# Side-chain swaps in a minibinder against an Enterococcus PTS EIIA protein

The target was a PTS EIIA type-1 domain-containing protein from Enterococcus.

Target sequence: MFFNKKKKNETIYNPINGTLKELAQVSDPVFSEKMMGDGFAVIPKEGVLYSPVNGTVSSVFPTKHAVGITTKTGLDVLIHIGIDTVELNGAPFEIFVKEGDAVTPETQLATINLPLLAEKEKESDVMIIFTNMDAIKSIDLKITGDSLHATELGTVVTK

Starting binder sequence: SKEIYEDFKKLVSKGKPSDEELEAFIEKYLEELENDPELAKMFSQLFYYYSRKVFALLVSLVQ

This is the structural model for those sequences.
């Protein structure tokens, strides 16, 4: 009987209303070359960011452009808002969570001032990166078309 | 050039490396980083995510 078997499947959700995009299509090679790990992106249509997973906030960057989340299955997830947005020093972002907070796909992590990003000529791509690739056995995500927040995209299986 | 990318991906694949591991990476590729400003910029951005201390070291070495 294996009701004590560790859960190894992590469901991944779209965190923001927008158009799903393969990570390879992101213009910045830090992301398109998967330098920090595999994942996906969303071109946002609306500026309300939710969690892509059920987990615990592991970090909020001082410049507010990135949030780290760790799942109970041991998956580390980095959410990165925009490209070259660290230099905006948090101006477009309001963060609603702090390290240690429990989050679900219905938890608002942040708001994004999309008009301000456009004014500053910054690409608004939101990247979801799995940063501990050695812990991952497989990634099976459907990354196509427009998607609402909290839509199930697929699963990541951990080792 | 692709070697530096593959080595970095392997280095971070378990999660956050130690500062000592990140410093060893810089030492291994220092000549390449010193001679390629775009590469140095990319790795400065990457190190910012893993260690502010090592990020500052890289910036000081490749000015």
């Amino acid at each position: 009987m294996f009701f004590n078997k560790k859960k190894k499947n992590e469901t991944i959700y779209n965190p923001i209303n927008g158009t799903l995009k393969e990570l390879a299509q992101v213009s910045d090679p830090v992301f398109s070359e998967k330098m920090m790990g595999d994942g996906f992106a969303v071109i946002p249509k609306e500026g309300v960011l939710y969690s892509p997973v059920n987990g615990t906030v592991s970090s909020v960057f001082p410049t507010k452009h990135a949030v780290g989340i760790t799942t109970k299955t041991g998956l580390d997830v980095l959410i990165h808002i925009g490209i070259d947005t660290v230099e905006l020093n948090g101006a477009p972002f309001e963060i609603f969570v702090k390290e240690g907070d429990a989050v679900t796909p219905e938890t608002q992590l942040a708001t994004i001032n999309l008009p301000l990003l456009a004014e500053k000529e910054k690409e608004s791509d939101v990247m979801i990166i799995f940063t501990n690739m050695d812990a991952i056995k497989s990634i099976d995500l459907k990354i196509t078309g427009d998607s609402l927040h909290a839509t199930e995209l697929g699963t990541v299986v951990t080792k | 050039s692709k070697e530096i990318y593959e080595d970095f991906k392997k280095l971070v694949s378990k999660g956050k490396p130690s500062d000592e591991e990140l410093e060893a990476f810089i030492e291994k590729y220092l000549e390449e980083l010193e001679n390629d400003p775009e590469l140095a910029k990319m790795f400065s951005q990457l190190f910012y995510y893993y260690s502010r201390k090592v990020f500052a070291l890289l910036v000081s070495l490749v000015q």

All structures and binding outcomes described here were computed, and none was measured.

## p.Tyr49Ile

Binder Tyr49, in helix 3, lay against target Met36, Phe61 and His80 and hydrogen-bonded to His65 and His80. The p.Tyr49Ile variant was predicted to bind far less tightly than its parent, the starting design. It could not be placed reliably on the target. Isoleucine has neither ring nor hydroxyl, and this parent may have had too little support elsewhere to spare them.

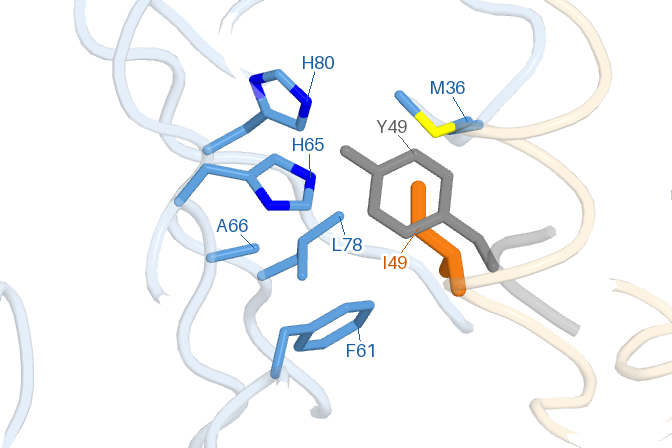
The p.Tyr49Ile swap, with the old side chain in gray, the new one in orange, and target residues including Met36, Phe61, His65 and His80 in blue. The close-ups each come from a single predicted structure, whose polar contacts are dashed; only those that persist from model to model count as bonds in the text.

## p.Tyr49Asn

The same binder tyrosine, beside the target's histidines, became a small polar asparagine. With p.Tyr49Asn, the modelled association seemed to deteriorate sharply. No dependable binding mode emerged. Asparagine was probably too short to reach the histidines and too polar for target Met36 and Phe61.

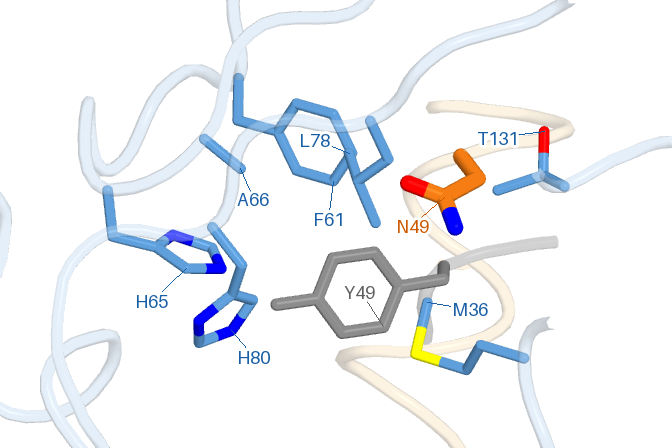
The p.Tyr49Asn swap near target Met36, Phe61, His65 and His80.

## p.Phe8Met and p.Phe43Trp

Binder Phe8 in helix 1 and Phe43 in helix 3 both rested on target Met35. Carrying p.Phe8Met and p.Phe43Trp, the binder was severely impaired in predicted binding relative to the parent. Its position on the target was uncertain. A flexible chain on one side and a larger ring on the other may have distorted the space for Met35, but neither swap could be blamed alone.

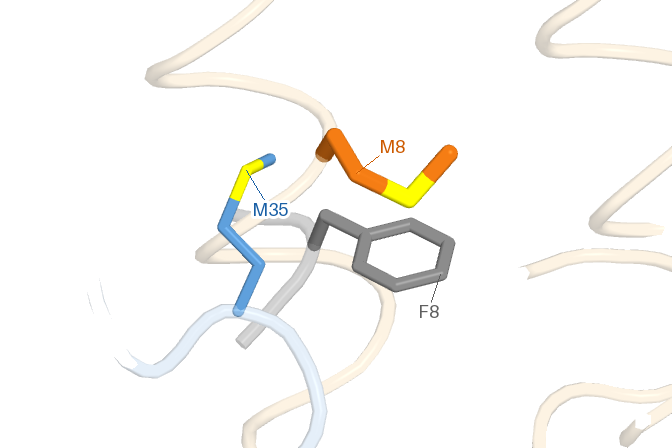
The p.Phe8Met swap beside target Met35.

## p.Lys9Tyr

Binder Lys9, in helix 1, hydrogen-bonded to the backbone of target Glu33 and lay along Met35. The p.Lys9Tyr variant was expected to bind much more weakly than the parent. It gave no trustworthy complex. Lysine offers a flexible hydrocarbon stem with a hydrogen-bond donor at the tip, a geometry that a rigid ring probably could not copy.

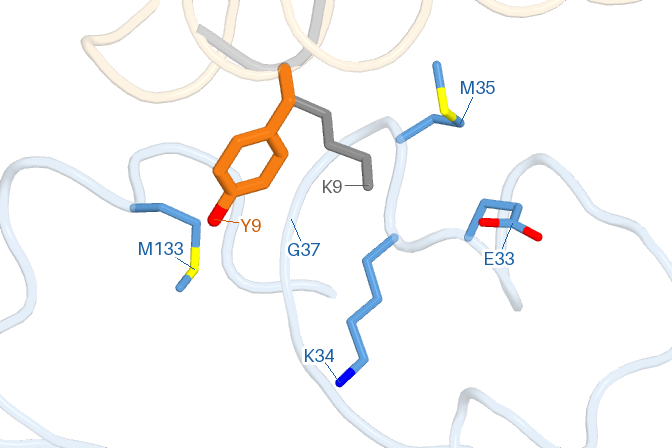
The p.Lys9Tyr variant laid onto the parent's pose, near target Glu33, Lys34 and Met35.

## p.Glu38Lys and p.Tyr49Ile

In binder helix 3, Glu38 had no lasting contact with the target, whereas Tyr49 met target Met36, Phe61, His65 and His80. With p.Glu38Lys and p.Tyr49Ile, the computed association appeared far poorer than the parent's. The placement was unreliable, as with p.Tyr49Ile alone, so reversing the charge at position 38 evidently did not compensate.

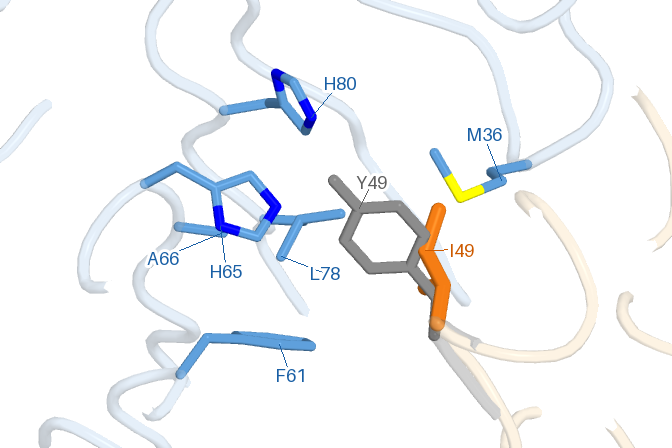
The p.Tyr49Ile swap overlaid on the parent's pose, with target Met36, Phe61, His65 and His80.

## p.Tyr49Trp and p.Tyr50Pro

Binder Tyr49 and its helix 3 neighbour Tyr50 both touched target Met36, with Tyr49 also reaching Phe61 and the histidines. Carrying p.Tyr49Trp and p.Tyr50Pro, the binder was greatly impaired in modelled binding. No contacts could be assigned with confidence. Proline may have disrupted the helix and tryptophan may have crowded the site, but their effects were not separated.

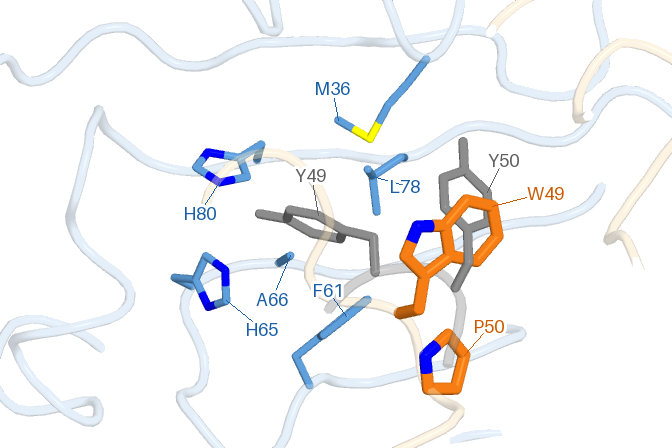
The p.Tyr49Trp and p.Tyr50Pro swaps overlaid on the parent's pose, near target Met36, Phe61 and His80.

## p.Tyr5Lys

Binder Tyr5, in helix 1, leaned on target Glu33 and Met35. The p.Tyr5Lys variant was predicted to bind far more tightly than the starting design, and it became the parent.

Lys5 kept that packing and added a salt bridge to target Glu33. In helix 3, binder Met42 gained contact with target Met35, and binder Gln45 with target Val30. Lysine probably suited this spot because its stem could cover the methionine while its charge complemented the adjacent acid.

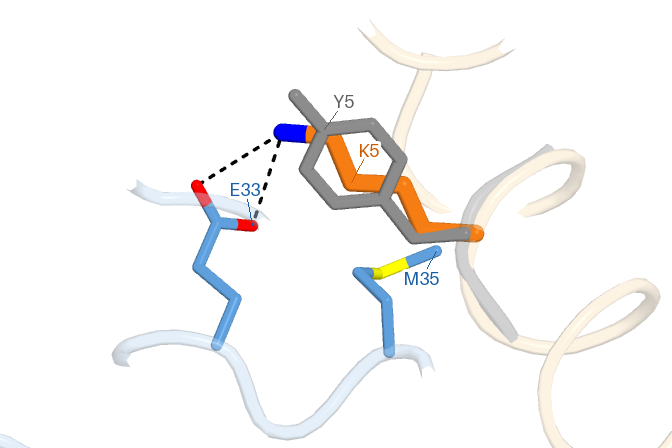
The p.Tyr5Lys swap beside target Glu33 and Met35.

## p.Phe8Tyr

Binder Phe8, whose ring sat against target Met35, received a hydroxyl. With p.Phe8Tyr, the predicted association seemed to deteriorate greatly relative to the Lys5 parent. Tyr8 still touched Met35, but binder Tyr50 lost its contact with target Met36. A polar group in these greasy surroundings may have been costly to bury, or may have nudged the helices out of position.

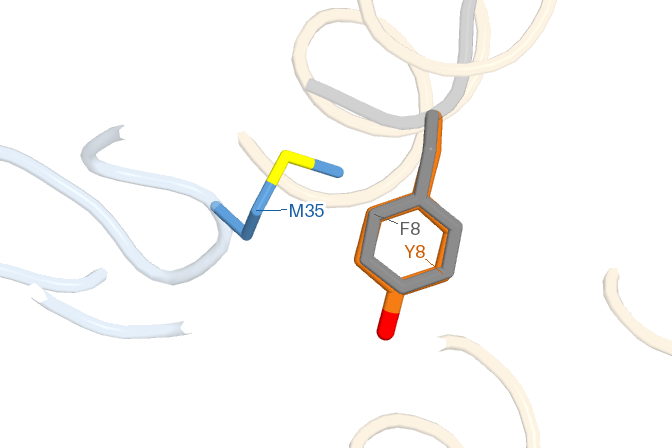
The p.Phe8Tyr swap next to target Met35.

## p.Phe8Val

The same binder ring on target Met35 was replaced by a short, branched valine. Carrying p.Phe8Val, the binder fell far below the parent in computed binding. It had no well-defined position on the target. Valine was probably too small to fill the space, and together with the tyrosine result this suggested that both size and nonpolar character mattered.

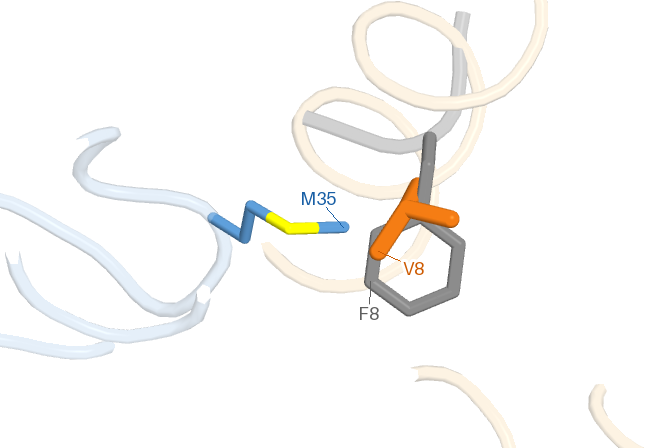
The p.Phe8Val swap next to target Met35.

## p.Leu46Trp

Binder Leu46, in helix 3, nestled among target Val30, Met35 and Met36. The p.Leu46Trp variant was expected to bind far less tightly than the parent. The complex was too uncertain to show new contacts. The bulky indole likely did not fit a hydrophobic recess that leucine already filled.

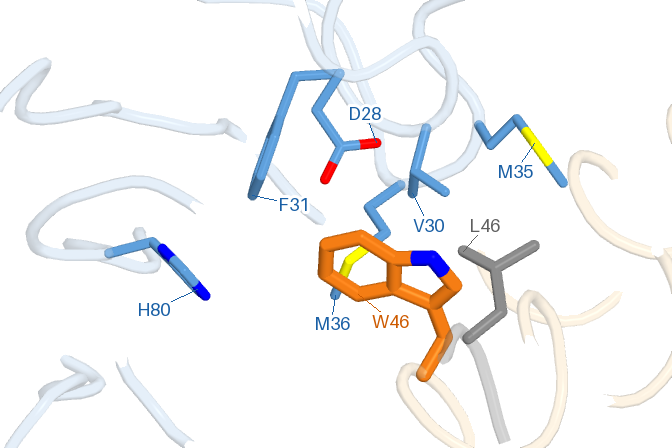
The p.Leu46Trp swap among target Val30, Phe31, Met35 and Met36.

## p.Gln45Val and p.Leu46Tyr

In binder helix 3, Gln45 touched target Val30, while Leu46 spanned Val30, Met35 and Met36. With p.Gln45Val and p.Leu46Tyr, the modelled association seemed to weaken drastically. No convincing arrangement was found. Tyrosine may have been too large and polar for the leucine site, and valine is a poorer helix former than glutamine, so either swap could have contributed.

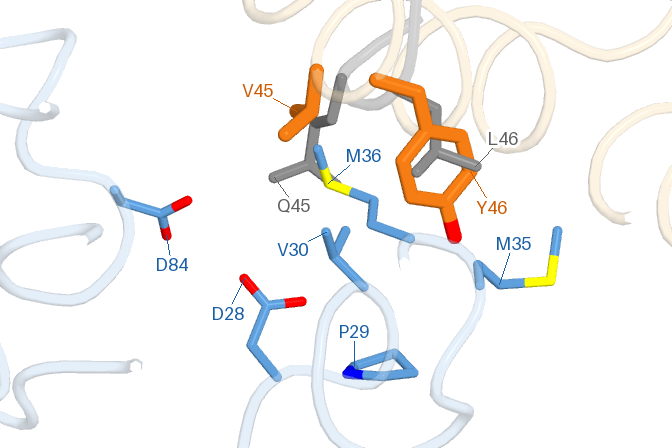
The p.Leu46Tyr and p.Gln45Val swaps with target Asp28, Val30, Met35, Met36 and Asp84.

## p.Lys5Leu and p.Leu46Ala

Binder Lys5 paired with target Glu33 and covered Met35, and binder Leu46 filled the space by target Val30, Met35 and Met36. Carrying p.Lys5Leu and p.Leu46Ala, the binder was heavily impaired in predicted binding. Leu5 retained contact only with Met35, and Ala46 merely grazed the methionines. The missing salt bridge and the underfilled recess were both plausible causes.

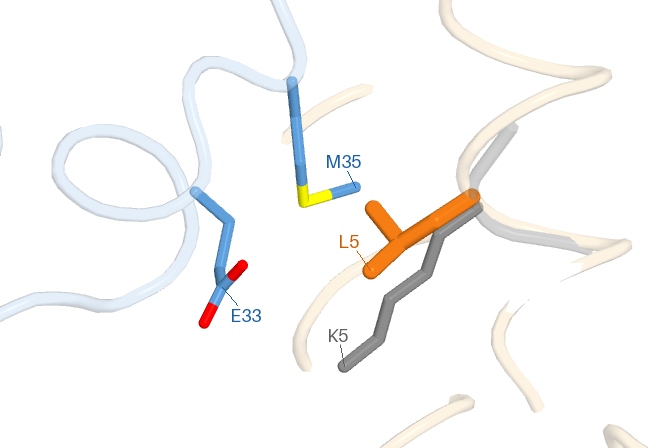
The p.Lys5Leu swap beside target Glu33 and Met35.

## p.Val12Trp

Binder Val12, in helix 1, only brushed target Met35 and Thr131. The p.Val12Trp variant was predicted to bind much less tightly than the parent. Trp12 reached target Met36, but binder Lys14 lost contact with target Asp134, as did binder Gln45 with target Val30. The large ring may have made its own contact by propping the surrounding surfaces apart.

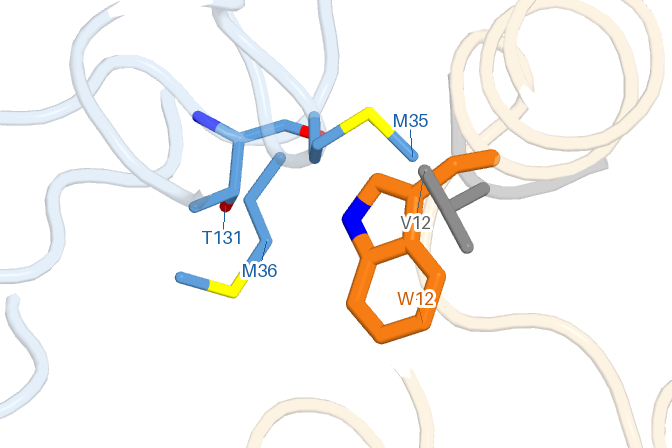
The p.Val12Trp swap near target Met35, Met36 and Thr131.

## p.Arg52Asn

Binder Arg52, in helix 4, made glancing contact with target Pro62. With p.Arg52Asn, the computed association seemed to hold, and the parent was retained. Asn52 had no persistent partner on the target, while binder Tyr48 gained a hydrogen bond to target Thr63. The arginine probably contributed little, or the new bond offset its loss.

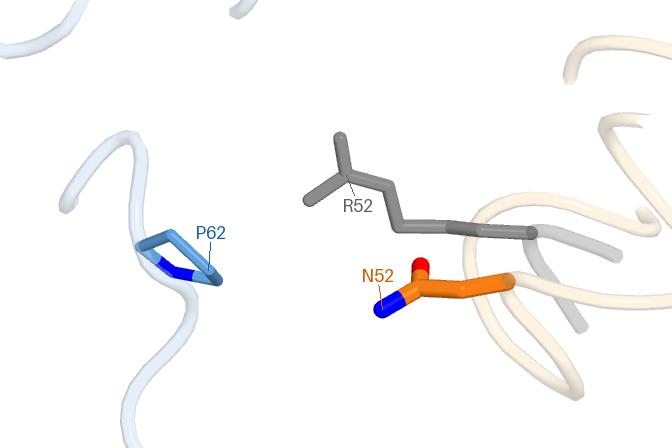
The p.Arg52Asn swap near target Pro62.

## p.Tyr49Ile on the Lys5 parent

In this parent, binder Tyr49 contacted target Met36, Phe61, His65 and His80, with a hydrogen bond to His80. Carrying p.Tyr49Ile, the binder was improved in predicted binding, and this variant became the parent.

Ile49 kept the nonpolar contacts with Met36 and Phe61 and gave up the histidines. Binder Tyr48 now lay against target His65 and hydrogen-bonded to Thr63. The same swap had been very damaging in the starting design, which differed only at position 5. Lys5 may have anchored the binder well enough for helix 3 to settle around the smaller side chain, with Tyr48 taking over part of the old role.

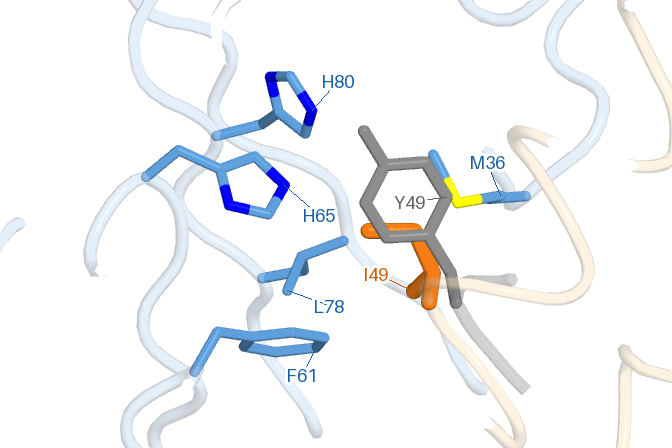
The p.Tyr49Ile swap with target Met36, Phe61, His65, Leu78 and His80.

## p.Ser13Arg and p.Gln45Lys

Binder Ser13, in helix 1, made backbone-to-backbone hydrogen bonds with target Met133 and Asp134 and a further hydrogen bond to Asp134. Binder Gln45 touched target Val30 and hydrogen-bonded to Asp28. The variant with p.Ser13Arg and p.Gln45Lys was expected to bind about as well as the parent, and it was not adopted.

Arg13 preserved the backbone bonds, lay against Asp134 and formed a salt bridge with it. Lys45 stayed on Val30 and formed salt bridges with target Asp28 and Asp84. The new ion pairs brought no evident net gain, perhaps because they replaced existing hydrogen bonds and required charged groups to shed water.

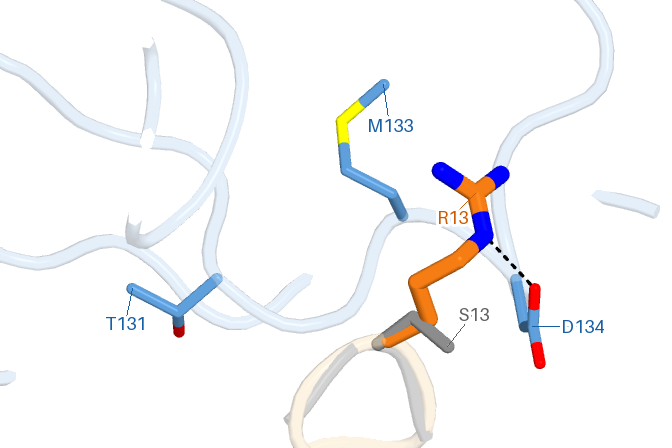
The p.Ser13Arg swap near target Thr131, Met133 and Asp134.

## p.Gln45Lys and p.Phe55His

Binder Gln45 met target Asp28 and Val30, whereas Phe55, in binder helix 4, had no stable contact with the target. With p.Gln45Lys and p.Phe55His, the modelled association seemed to improve, and both swaps were carried forward.

Lys45 again bridged target Asp28 and Asp84 while lying on Val30, and His55 stayed out of steady contact. Lysine looked well matched to these acids, but it had given no gain alongside p.Ser13Arg, and neither of the present swaps was tested alone. His55 may have helped indirectly, in a way the contacts did not explain.

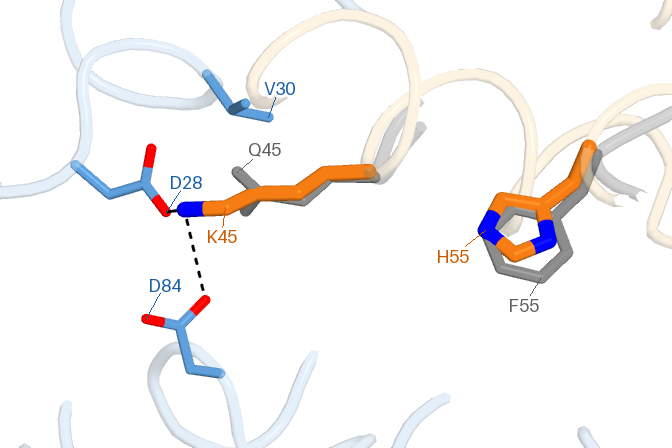
The p.Gln45Lys and p.Phe55His swaps with target Asp28, Val30 and Asp84.

## p.Ser13Arg

Binder Ser13 was still hydrogen-bonded to target Met133 and Asp134 in the updated parent. Carrying p.Ser13Arg, the binder was essentially unchanged in predicted binding, so serine stayed. Arg13 kept the backbone bonds, rested against both residues and formed a salt bridge with Asp134. This position probably worked mainly through its backbone, which either side chain left available.

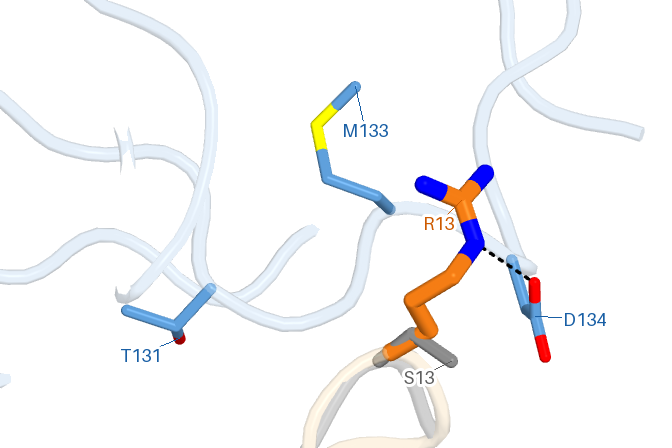
The p.Ser13Arg swap beside target Thr131, Met133 and Asp134.

## p.Lys9Ala and p.Arg52Met

Binder Lys9 hydrogen-bonded to the backbone of target Glu33 and flanked Met35, while binder Arg52 rested on target Pro62. The variant with p.Lys9Ala and p.Arg52Met was predicted to bind far less tightly than the parent. Ala9 lost the hydrogen bond and scarcely reached Met35, whereas Met52 maintained contact with Pro62. Since position 52 had tolerated asparagine, shortening Lys9 was the likelier cause, although this variant did not isolate it.

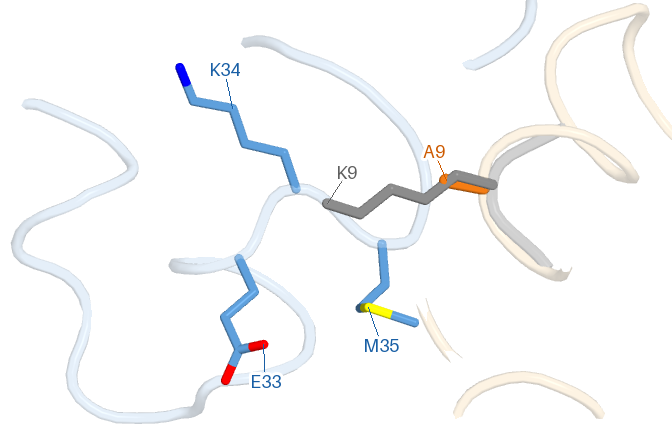
The p.Lys9Ala swap near target Glu33, Lys34 and Met35.

## The design with p.Tyr5Lys, p.Gln45Lys, p.Tyr49Ile and p.Phe55His

The best design of the series carried these four swaps. It was predicted to bind far better than the starting design, and its interface was modelled with confidence.

Final binder sequence: SKEIKEDFKKLVSKGKPSDEELEAFIEKYLEELENDPELAKMFSKLFYIYSRKVHALLVSLVQ

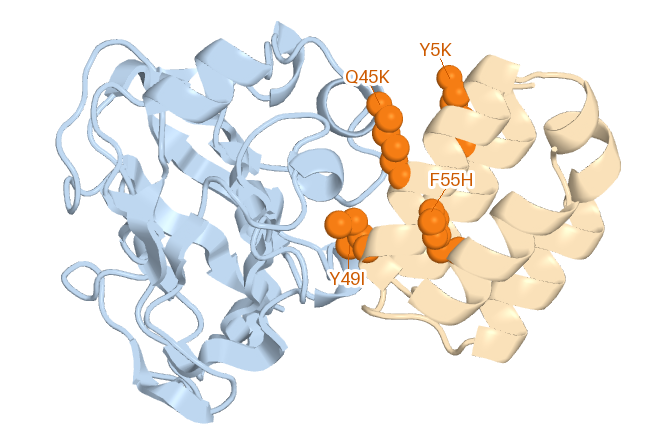
The whole final complex, with the target in pale blue, the binder in pale orange and the side chains that differ from the start as orange spheres.

## What this target wants from a binder

The predictions favored a close nonpolar fit around the target loop bearing Met35 and Met36. Binder Phe8, Met42, Phe43 and Leu46 surrounded Met35, while Leu46, Ile49 and Tyr50 covered Met36. Phenylalanine at 8 and leucine at 46 fared best among the residues tried. Isoleucine at 49 was preferred only with Lys5 present, where binder Tyr48 engaged target Thr63 and His65.

Around that core, the predictions favored long, positively charged side chains: binder Lys5 for the carboxylate of target Glu33, and Lys9 for its backbone. Binder Lys45 complemented target Asp28 and Asp84, although a gain appeared only together with His55. Binder position 13 accepted serine or arginine with its backbone bonds intact, and position 52 tolerated asparagine.

The predictions disfavored variants with large rings at binder positions 9, 12 or 46, an added hydroxyl or a smaller side chain at 8, alanine at 9 or 46, or proline at 50, though the alanine and proline swaps were seen only in combinations. Extra contacts alone did not ensure better predicted binding, and the value of a swap could depend on the rest of the binder.